Side-chain substitutions in a minibinder against a bacterial DUF86 protein

A protein surface that mixes charged, polar and oily groups across helices and loops poses an awkward chemical problem. A binder must cover the nonpolar patches without crowding them, while offering a partner to each polar group from which it strips water. The target here, a bacterial DUF86 domain-containing protein, presented such a surface to a helical minibinder of 69 residues. All structures and binding effects below were computed, and however reasonable they seem, none was measured.

Target sequence: MKRIYSDYLNDIIAEIDLIFDFCKEIKNASEFLNDKKTVRATIRSLKIIGEAVKKLPKEITDNYPEIPWRSIAGMRDILIHEYFGVNMNLVWNTIQKELLPLRTAAQKIIDD

Starting binder sequence: SNKDDEKFLEIVSSTLKYQKNLAEDLSEAIEKGASEEKINSIIALMILIAKDLIKFIVNFKIKKAKDAQ

The predicted pose of the binder on its target:
Amino acid sequence: MKRIYSDYLNDIIAEIDLIFDFCKEIKNASEFLNDKKTVRATIRSLKIIGEAVKKLPKEITDNYPEIPWRSIAGMRDILIHEYFGVNMNLVWNTIQKELLPLRTAAQKIIDD
Amino acid sequence: SNKDDEKFLEIVSSTLKYQKNLAEDLSEAIEKGASEEKINSIIALMILIAKDLIKFIVNFKIKKAKDAQ
Repeated sequence: MKRIYSDYLNDIIAEIDLIFDFCKEIKNASEFLNDKKTVRATIRSLKIIGEAVKKLPKEITDNYPEIPWRSIAGMRDILIHEYFGVNMNLVWNTIQKELLPLRTAAQKIIDD
Repeated sequence: SNKDDEKFLEIVSSTLKYQKNLAEDLSEAIEKGASEEKINSIIALMILIAKDLIKFIVNFKIKKAKDAQ
């Protein structure tokens, strides 16, 4: 049986890997915020990840309750308005704490 | 200006919607028996965002008061 959502999962993984590459030399939130090119590229990738997560069926995401699926899906709407100020703690926290578990979950879903 | 007020309301509304998403994720994590570490990380993020939102609102109100003088 072909899994229709596999393309969305591959998009999630690919965009997470891009963010990790963008940020590989950045050591803290202050350095991140000062690198405006990296910030903009990261925000674009996070929007793509959020859209792809919205396409995943609940039957799949329910098996991974430790992933904040609703919050990840909602990032597009919050990030459209401004990537400075109130949103930047969200962005840095997502990079540091949420992307690797999400990548692991996405890869496991593909491998099943 | 009117644009500043509209942008202020959009940022507050979007941030509150995101907090609602976090609260729902927290509720589900608790129901599904997620680890204490995961539950605490969601709570910590909600607190961080709330603190940033409060600062944003306070700063905007101060600016509006100065502009009205």

The starting binder could not be placed on the target with confidence. Each design was made from the best design so far and compared with it.

Changing Leu48 to Ser, in the binder's second helix, was predicted to be neutral. The small hydroxyl side chain only grazed target Asn89, offering little new interaction, and the starting sequence was kept.

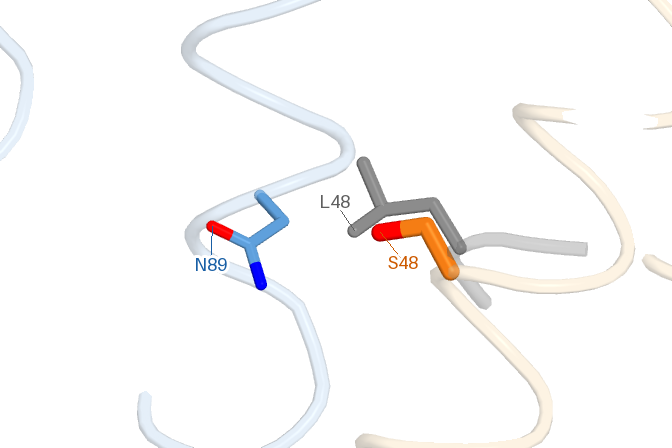
Leu48 to Ser beside target Asn89, with the old side chain in gray, the new one in orange and the target in blue. Throughout, dashed lines are the polar contacts of just the one model drawn; the discussion ignores those that don't recur across predictions.

Tyr18 to Leu in the first helix, together with Asp52 to Thr in the second, was predicted to diminish binding. The pair removed an aromatic ring with its hydroxyl, and a negative charge. With no reliable arrangement before or after, contacts could not assign the loss to either substitution, and both were dropped.

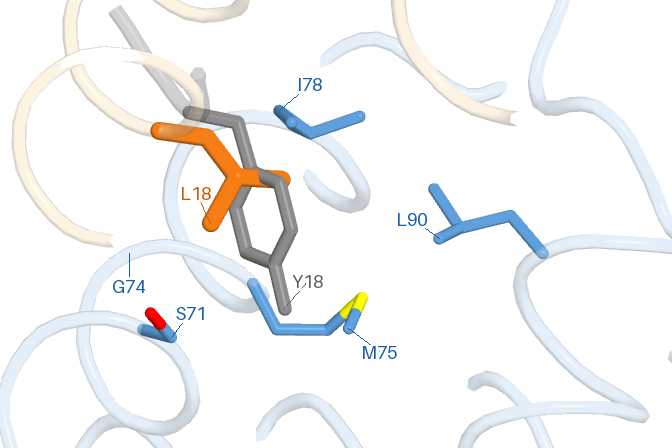
Tyr18 to Leu with target Ser71, Gly74, Met75, Ile78 and Leu90.

Pairing Tyr18 to Leu with Ala34 to Tyr, in the binder's connecting loop, was also predicted to be deleterious. The binder's placement stayed uncertain, and the design was set aside. Suspicion fell on the shared loss of Tyr18, although neither pair isolated it.

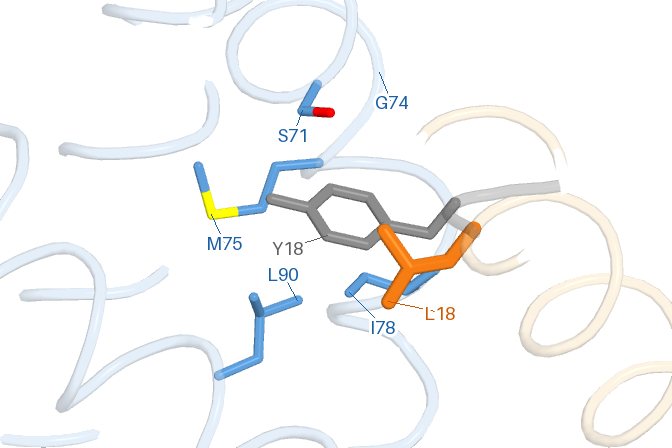
Tyr18 to Leu in the design that also carried Ala34 to Tyr, near target Ser71, Met75, Ile78 and Leu90.

Lys7 to Ala, early in the first helix, was predicted to leave binding about the same. The alanine rested against target Phe84, but trading a long, charged side chain for this small nonpolar contact brought no evident advantage. Lysine stayed.

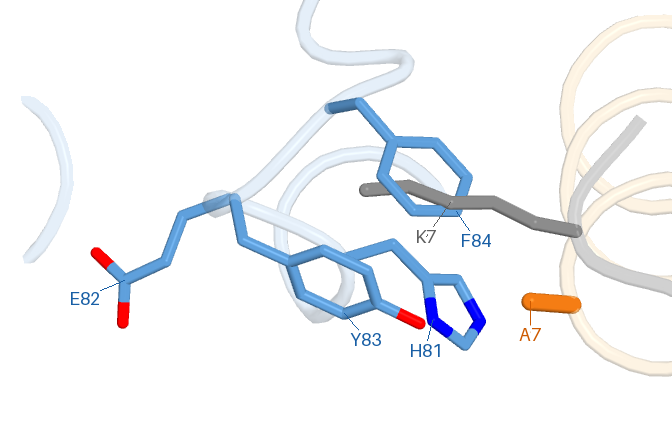
Lys7 to Ala alongside target His81, Glu82, Tyr83 and Phe84.

Two substitutions in the first helix, Leu22 to Ala and Glu28 to Tyr, were together predicted to stabilize the complex. The binder now had a defined position, with the backbone of its Ala22 hydrogen bonded to target Ser71. Its Tyr28 hydrogen bonded to target Asp62 and lay against target Pro65 and Arg70. Alanine may have let the helix approach more closely, while tyrosine offered a broad ring and removed a negative charge near an acidic residue. Their separate contributions were unknown, and both were carried forward in the best design so far.

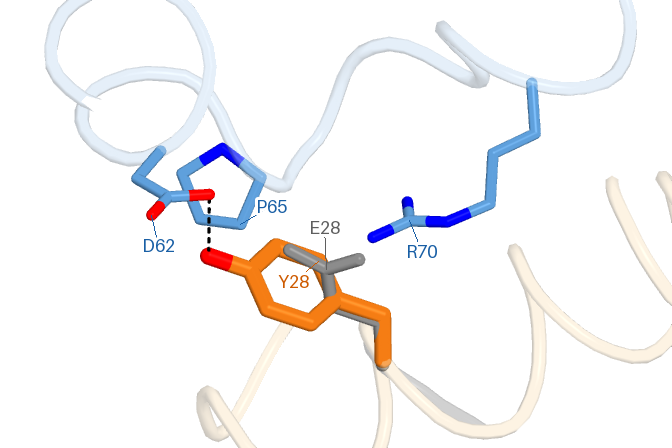
Glu28 to Tyr with target Asp62, Pro65 and Arg70.

The charge reversal Glu24 to Lys, also in the first helix, had a neutral predicted effect. Glutamate had only brushed target Arg70, whereas lysine lay against it. Binder Leu45 gained contact with target Asn93, but losses elsewhere included the bond between binder Ala22 and target Ser71. These shifts may have cancelled, and glutamate was retained.

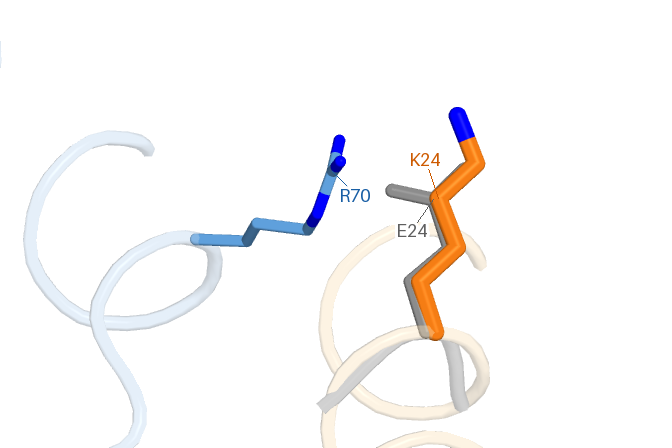
Glu24 to Lys next to target Arg70.

Leu48 to His was predicted neither to boost nor to diminish binding. Leucine had touched target Asn89, Leu90 and Asn93, while histidine found no lasting partner. Binder Leu45 picked up contacts with target Leu90 and Asn93, perhaps compensating. The substitution was not adopted, but it suggested that this leucine was dispensable.

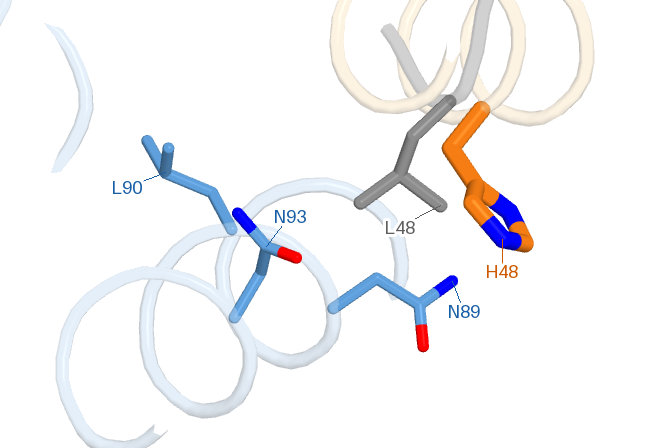
Leu48 to His with target Asn89, Leu90 and Asn93.

With Leu53 to Tyr in the second helix, the predicted stability of the complex was essentially unchanged. Leucine had made no consistent contact with the target, and even the longer tyrosine scarcely reached target Val86. The position seemed peripheral, and leucine remained.

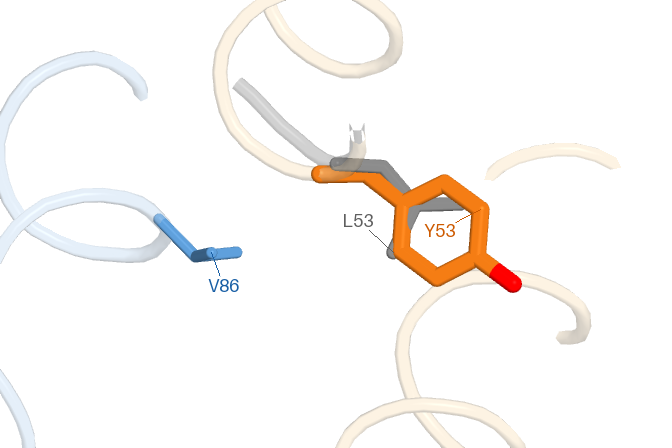
Leu53 to Tyr near target Val86.

Asp25 to Lys, in the first helix, was predicted to destabilize the complex severely. Aspartate had nestled against target Pro68 and Arg70, forming a salt bridge with the arginine. It also hydrogen bonded to the target backbone at Arg70 and Ser71, and to the Ser71 side chain. A carboxylate suits such a cluster of hydrogen bond donors beside a positive charge. Lysine could not accept those bonds and probably repelled the arginine. The binder lost its defined placement, and the design was discarded.

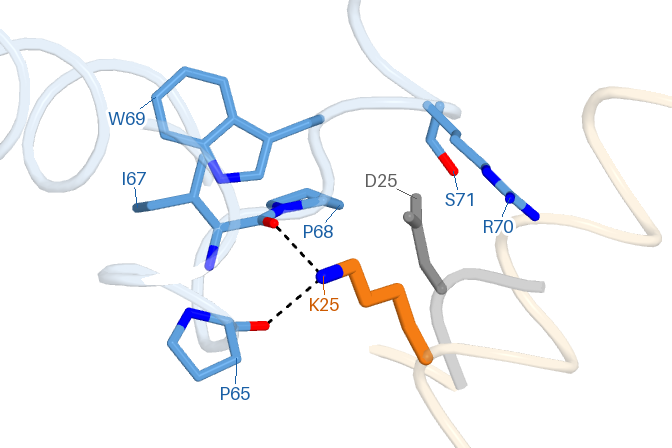
Asp25 to Lys with target Pro68, Trp69, Arg70 and Ser71.

Combining Ile49 to Lys with Phe56 to Trp, both in the second helix, was predicted to be deleterious. The isoleucine had contacted target Leu90 and the phenylalanine target Val86, but afterward no dependable arrangement emerged. A charge beside an oily patch or an oversized ring could each have been responsible. Neither was kept.

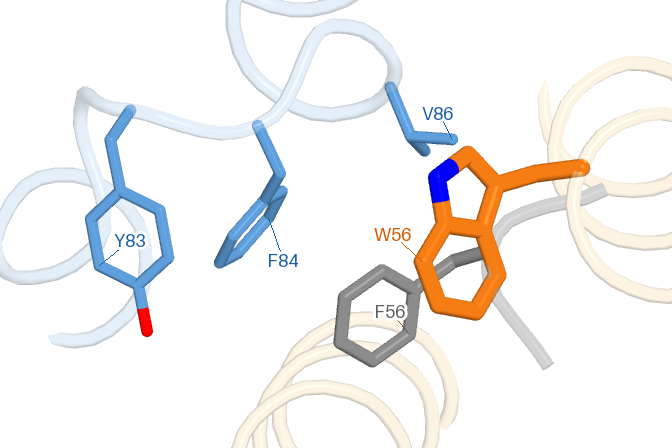
Phe56 to Trp with target Tyr83, Phe84 and Val86.

Lys38 to Ala, near the start of the second helix, was predicted to boost binding greatly. Both side chains lay against target Glu66, and the lysine had formed no salt bridge despite their opposite charges. Binder Tyr28 even lost its hydrogen bond to target Asp62 and its contact with target Arg70, so the contacts did not explain the gain. Possibly a methyl group fitted more easily than a long, flexible chain, or alanine steadied the helix. This became the best design so far.

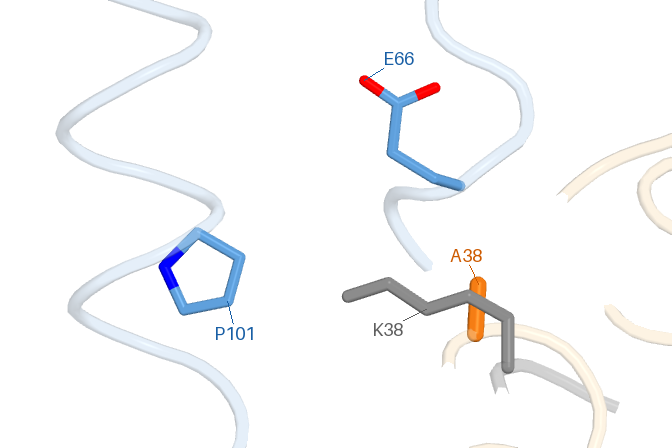
Lys38 to Ala with target Glu66 and Pro101.

Asp25 to Glu with Ala38 to Glu was predicted to diminish binding sharply. The binder could no longer be positioned reliably. One substitution lengthened the side chain bonded to target Arg70 and Ser71, and the other put an acid where alanine had met the acidic target Glu66. Either might have hurt, and both were rejected.

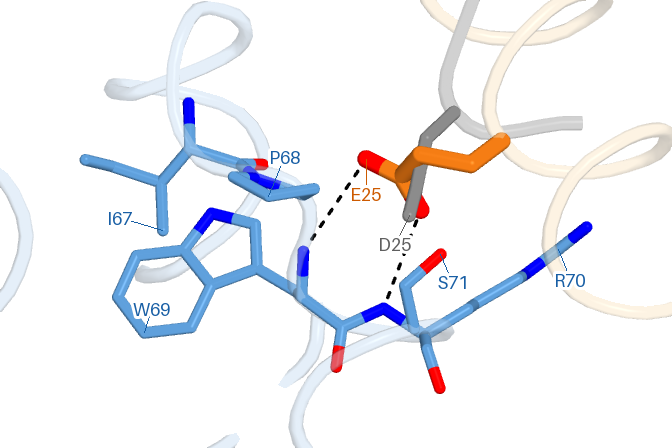
Asp25 to Glu in the design that also carried Ala38 to Glu, beside target Pro68, Trp69, Arg70 and Ser71.

Changing Ile49 to Ser was predicted to be beneficial. In this background isoleucine had no persistent target contact, and serine only skimmed target Leu90. The gains lay elsewhere: binder Lys7 formed a salt bridge with target Glu82, binder Ser41 hydrogen bonded to target Glu98, and binder Leu45 reached target Pro68. A bond from binder Ser14 to target His81 disappeared. Removing bulk may have let the helices settle more favorably, and serine joined the best design so far.

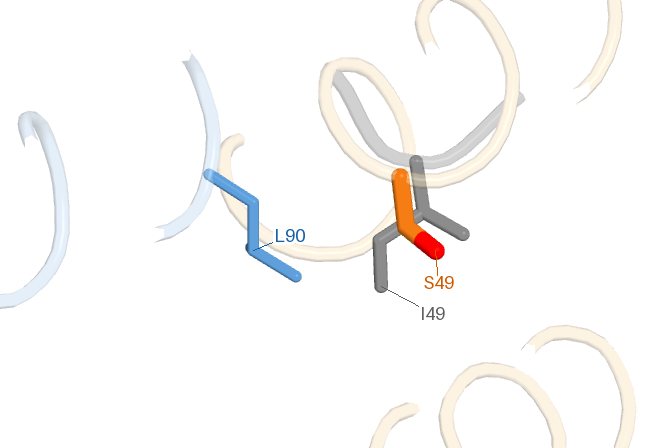
Ile49 to Ser beside target Leu90.

Leu45 to Arg, in the second helix, was predicted to be strongly deleterious. Leucine had fitted against target Pro68, Leu90 and Glu98. Arginine exchanged the proline contact for target Asn93 and made a salt bridge with the glutamate. However, hydrogen bonds from binder Asn21, Ser41 and Asp52 were lost. The new ion pair apparently could not repay the disturbance around it, so leucine stayed.

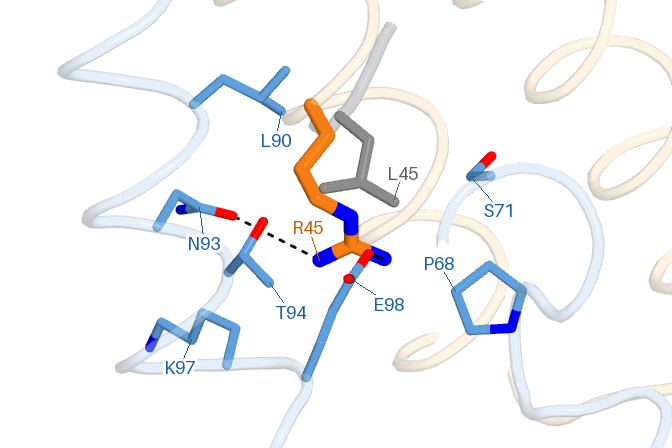
Leu45 to Arg among target Pro68, Leu90, Asn93 and Glu98.

For Ser49 to Trp, the prediction was a greatly destabilized complex. The indole reached target Ile78 and Leu90, an appealing hydrophobic match on its own. Yet binder Lys7 lost its salt bridge, binder Leu45 left target Pro68, and binder Asp52 lost its hydrogen bond to target Asn89. The large ring probably acted as a wedge, consistent with the earlier benefit of shrinking this residue. Serine was retained.

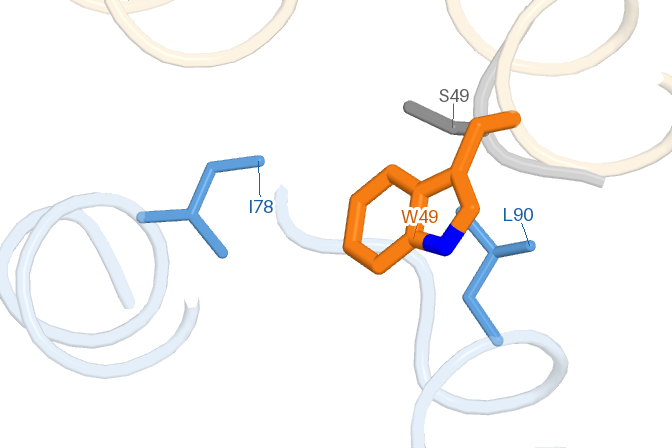
Ser49 to Trp with target Ile78 and Leu90.

Asp25 to Glu alone was predicted to diminish binding substantially. Glutamate preserved the packing and hydrogen bonds of aspartate and added a bond to the backbone of target Trp69. It lost the salt bridge to target Arg70, however, and binder Asn21 lost its hold on that arginine too. Despite new contacts from binder Tyr18 and Tyr28, the bridge from binder Lys7 to target Glu82 also broke. One extra methylene seemed enough to shift the interface, and aspartate was kept.

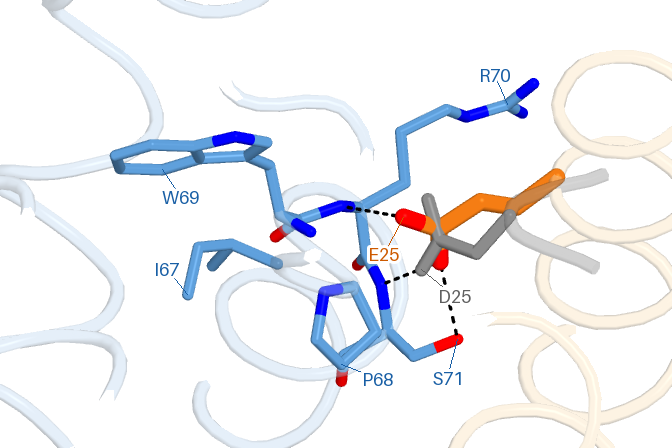
Asp25 to Glu with target Ile67, Pro68, Trp69, Arg70 and Ser71.

Leu48 to Phe was predicted to be neutral. Leucine by now touched only target Asn93, while the ring also covered target Asn89 and Leu90. The broader contact brought no clear reward, matching this position's indifference to serine and histidine, and the substitution was not carried forward.

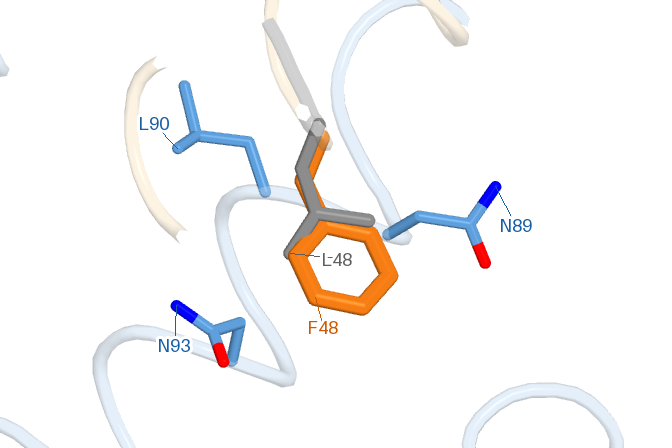
Leu48 to Phe with target Asn89, Leu90 and Asn93.

Changing Tyr18 to Arg was predicted to destabilize the complex markedly. Tyrosine had spanned target Ser71, Ile78 and Leu90. Arginine kept only the isoleucine contact and added a hydrogen bond to target Asn87. Meanwhile, binder Ala22 lost its bond to target Ser71, and binder Asp52 lost its bond to the backbone of target Leu90. A flexible cation was probably a poor replacement for a ring on this largely nonpolar patch, and tyrosine remained.

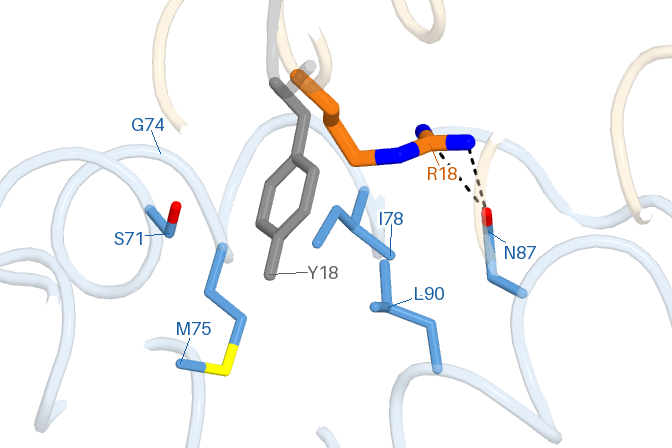
Tyr18 to Arg among target Ser71, Ile78, Asn87 and Leu90.

The best design overall carried Leu22 to Ala, Glu28 to Tyr, Lys38 to Ala and Ile49 to Ser. It was predicted to form a far more stable complex than the starting binder, with a confidently modelled interface.

Final binder sequence: SNKDDEKFLEIVSSTLKYQKNAAEDLSYAIEKGASEEAINSIIALMILSAKDLIKFIVNFKIKKAKDAQ

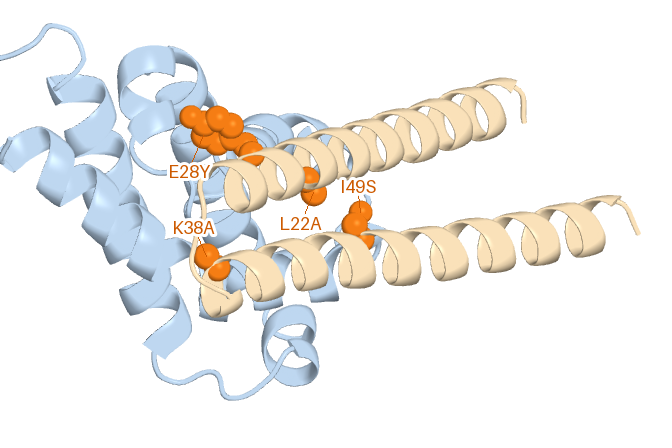
The whole final complex, with the target in pale blue, the binder in pale orange and side chains that differ from the start as orange spheres.

On the binder's first helix, the predictions favored aspartate at position 25, with the charge and length to engage target Arg70 and Ser71, supported by binder Asn21. They also favored tyrosine at position 18, over target Ile78 and Leu90. Alanine at 22 and tyrosine at 28 were beneficial as a pair. On the second helix, the preference was for nonpolar leucine at 45 and small residues at 38 and 49. Binder Asp52 bonded to target Asn89 and the Leu90 backbone, and binder Phe56 covered target Val86, although neither was varied alone. Binder positions 24, 48 and 53 tolerated the replacements tried.

The predictions argued against lengthening the side chain or reversing the charge at binder position 25, placing arginine at 18 or 45, and adding bulk at 49. They favored side chains that left the surrounding hydrogen bonds and packing largely intact, and an attractive new contact was often not enough to offset losses elsewhere.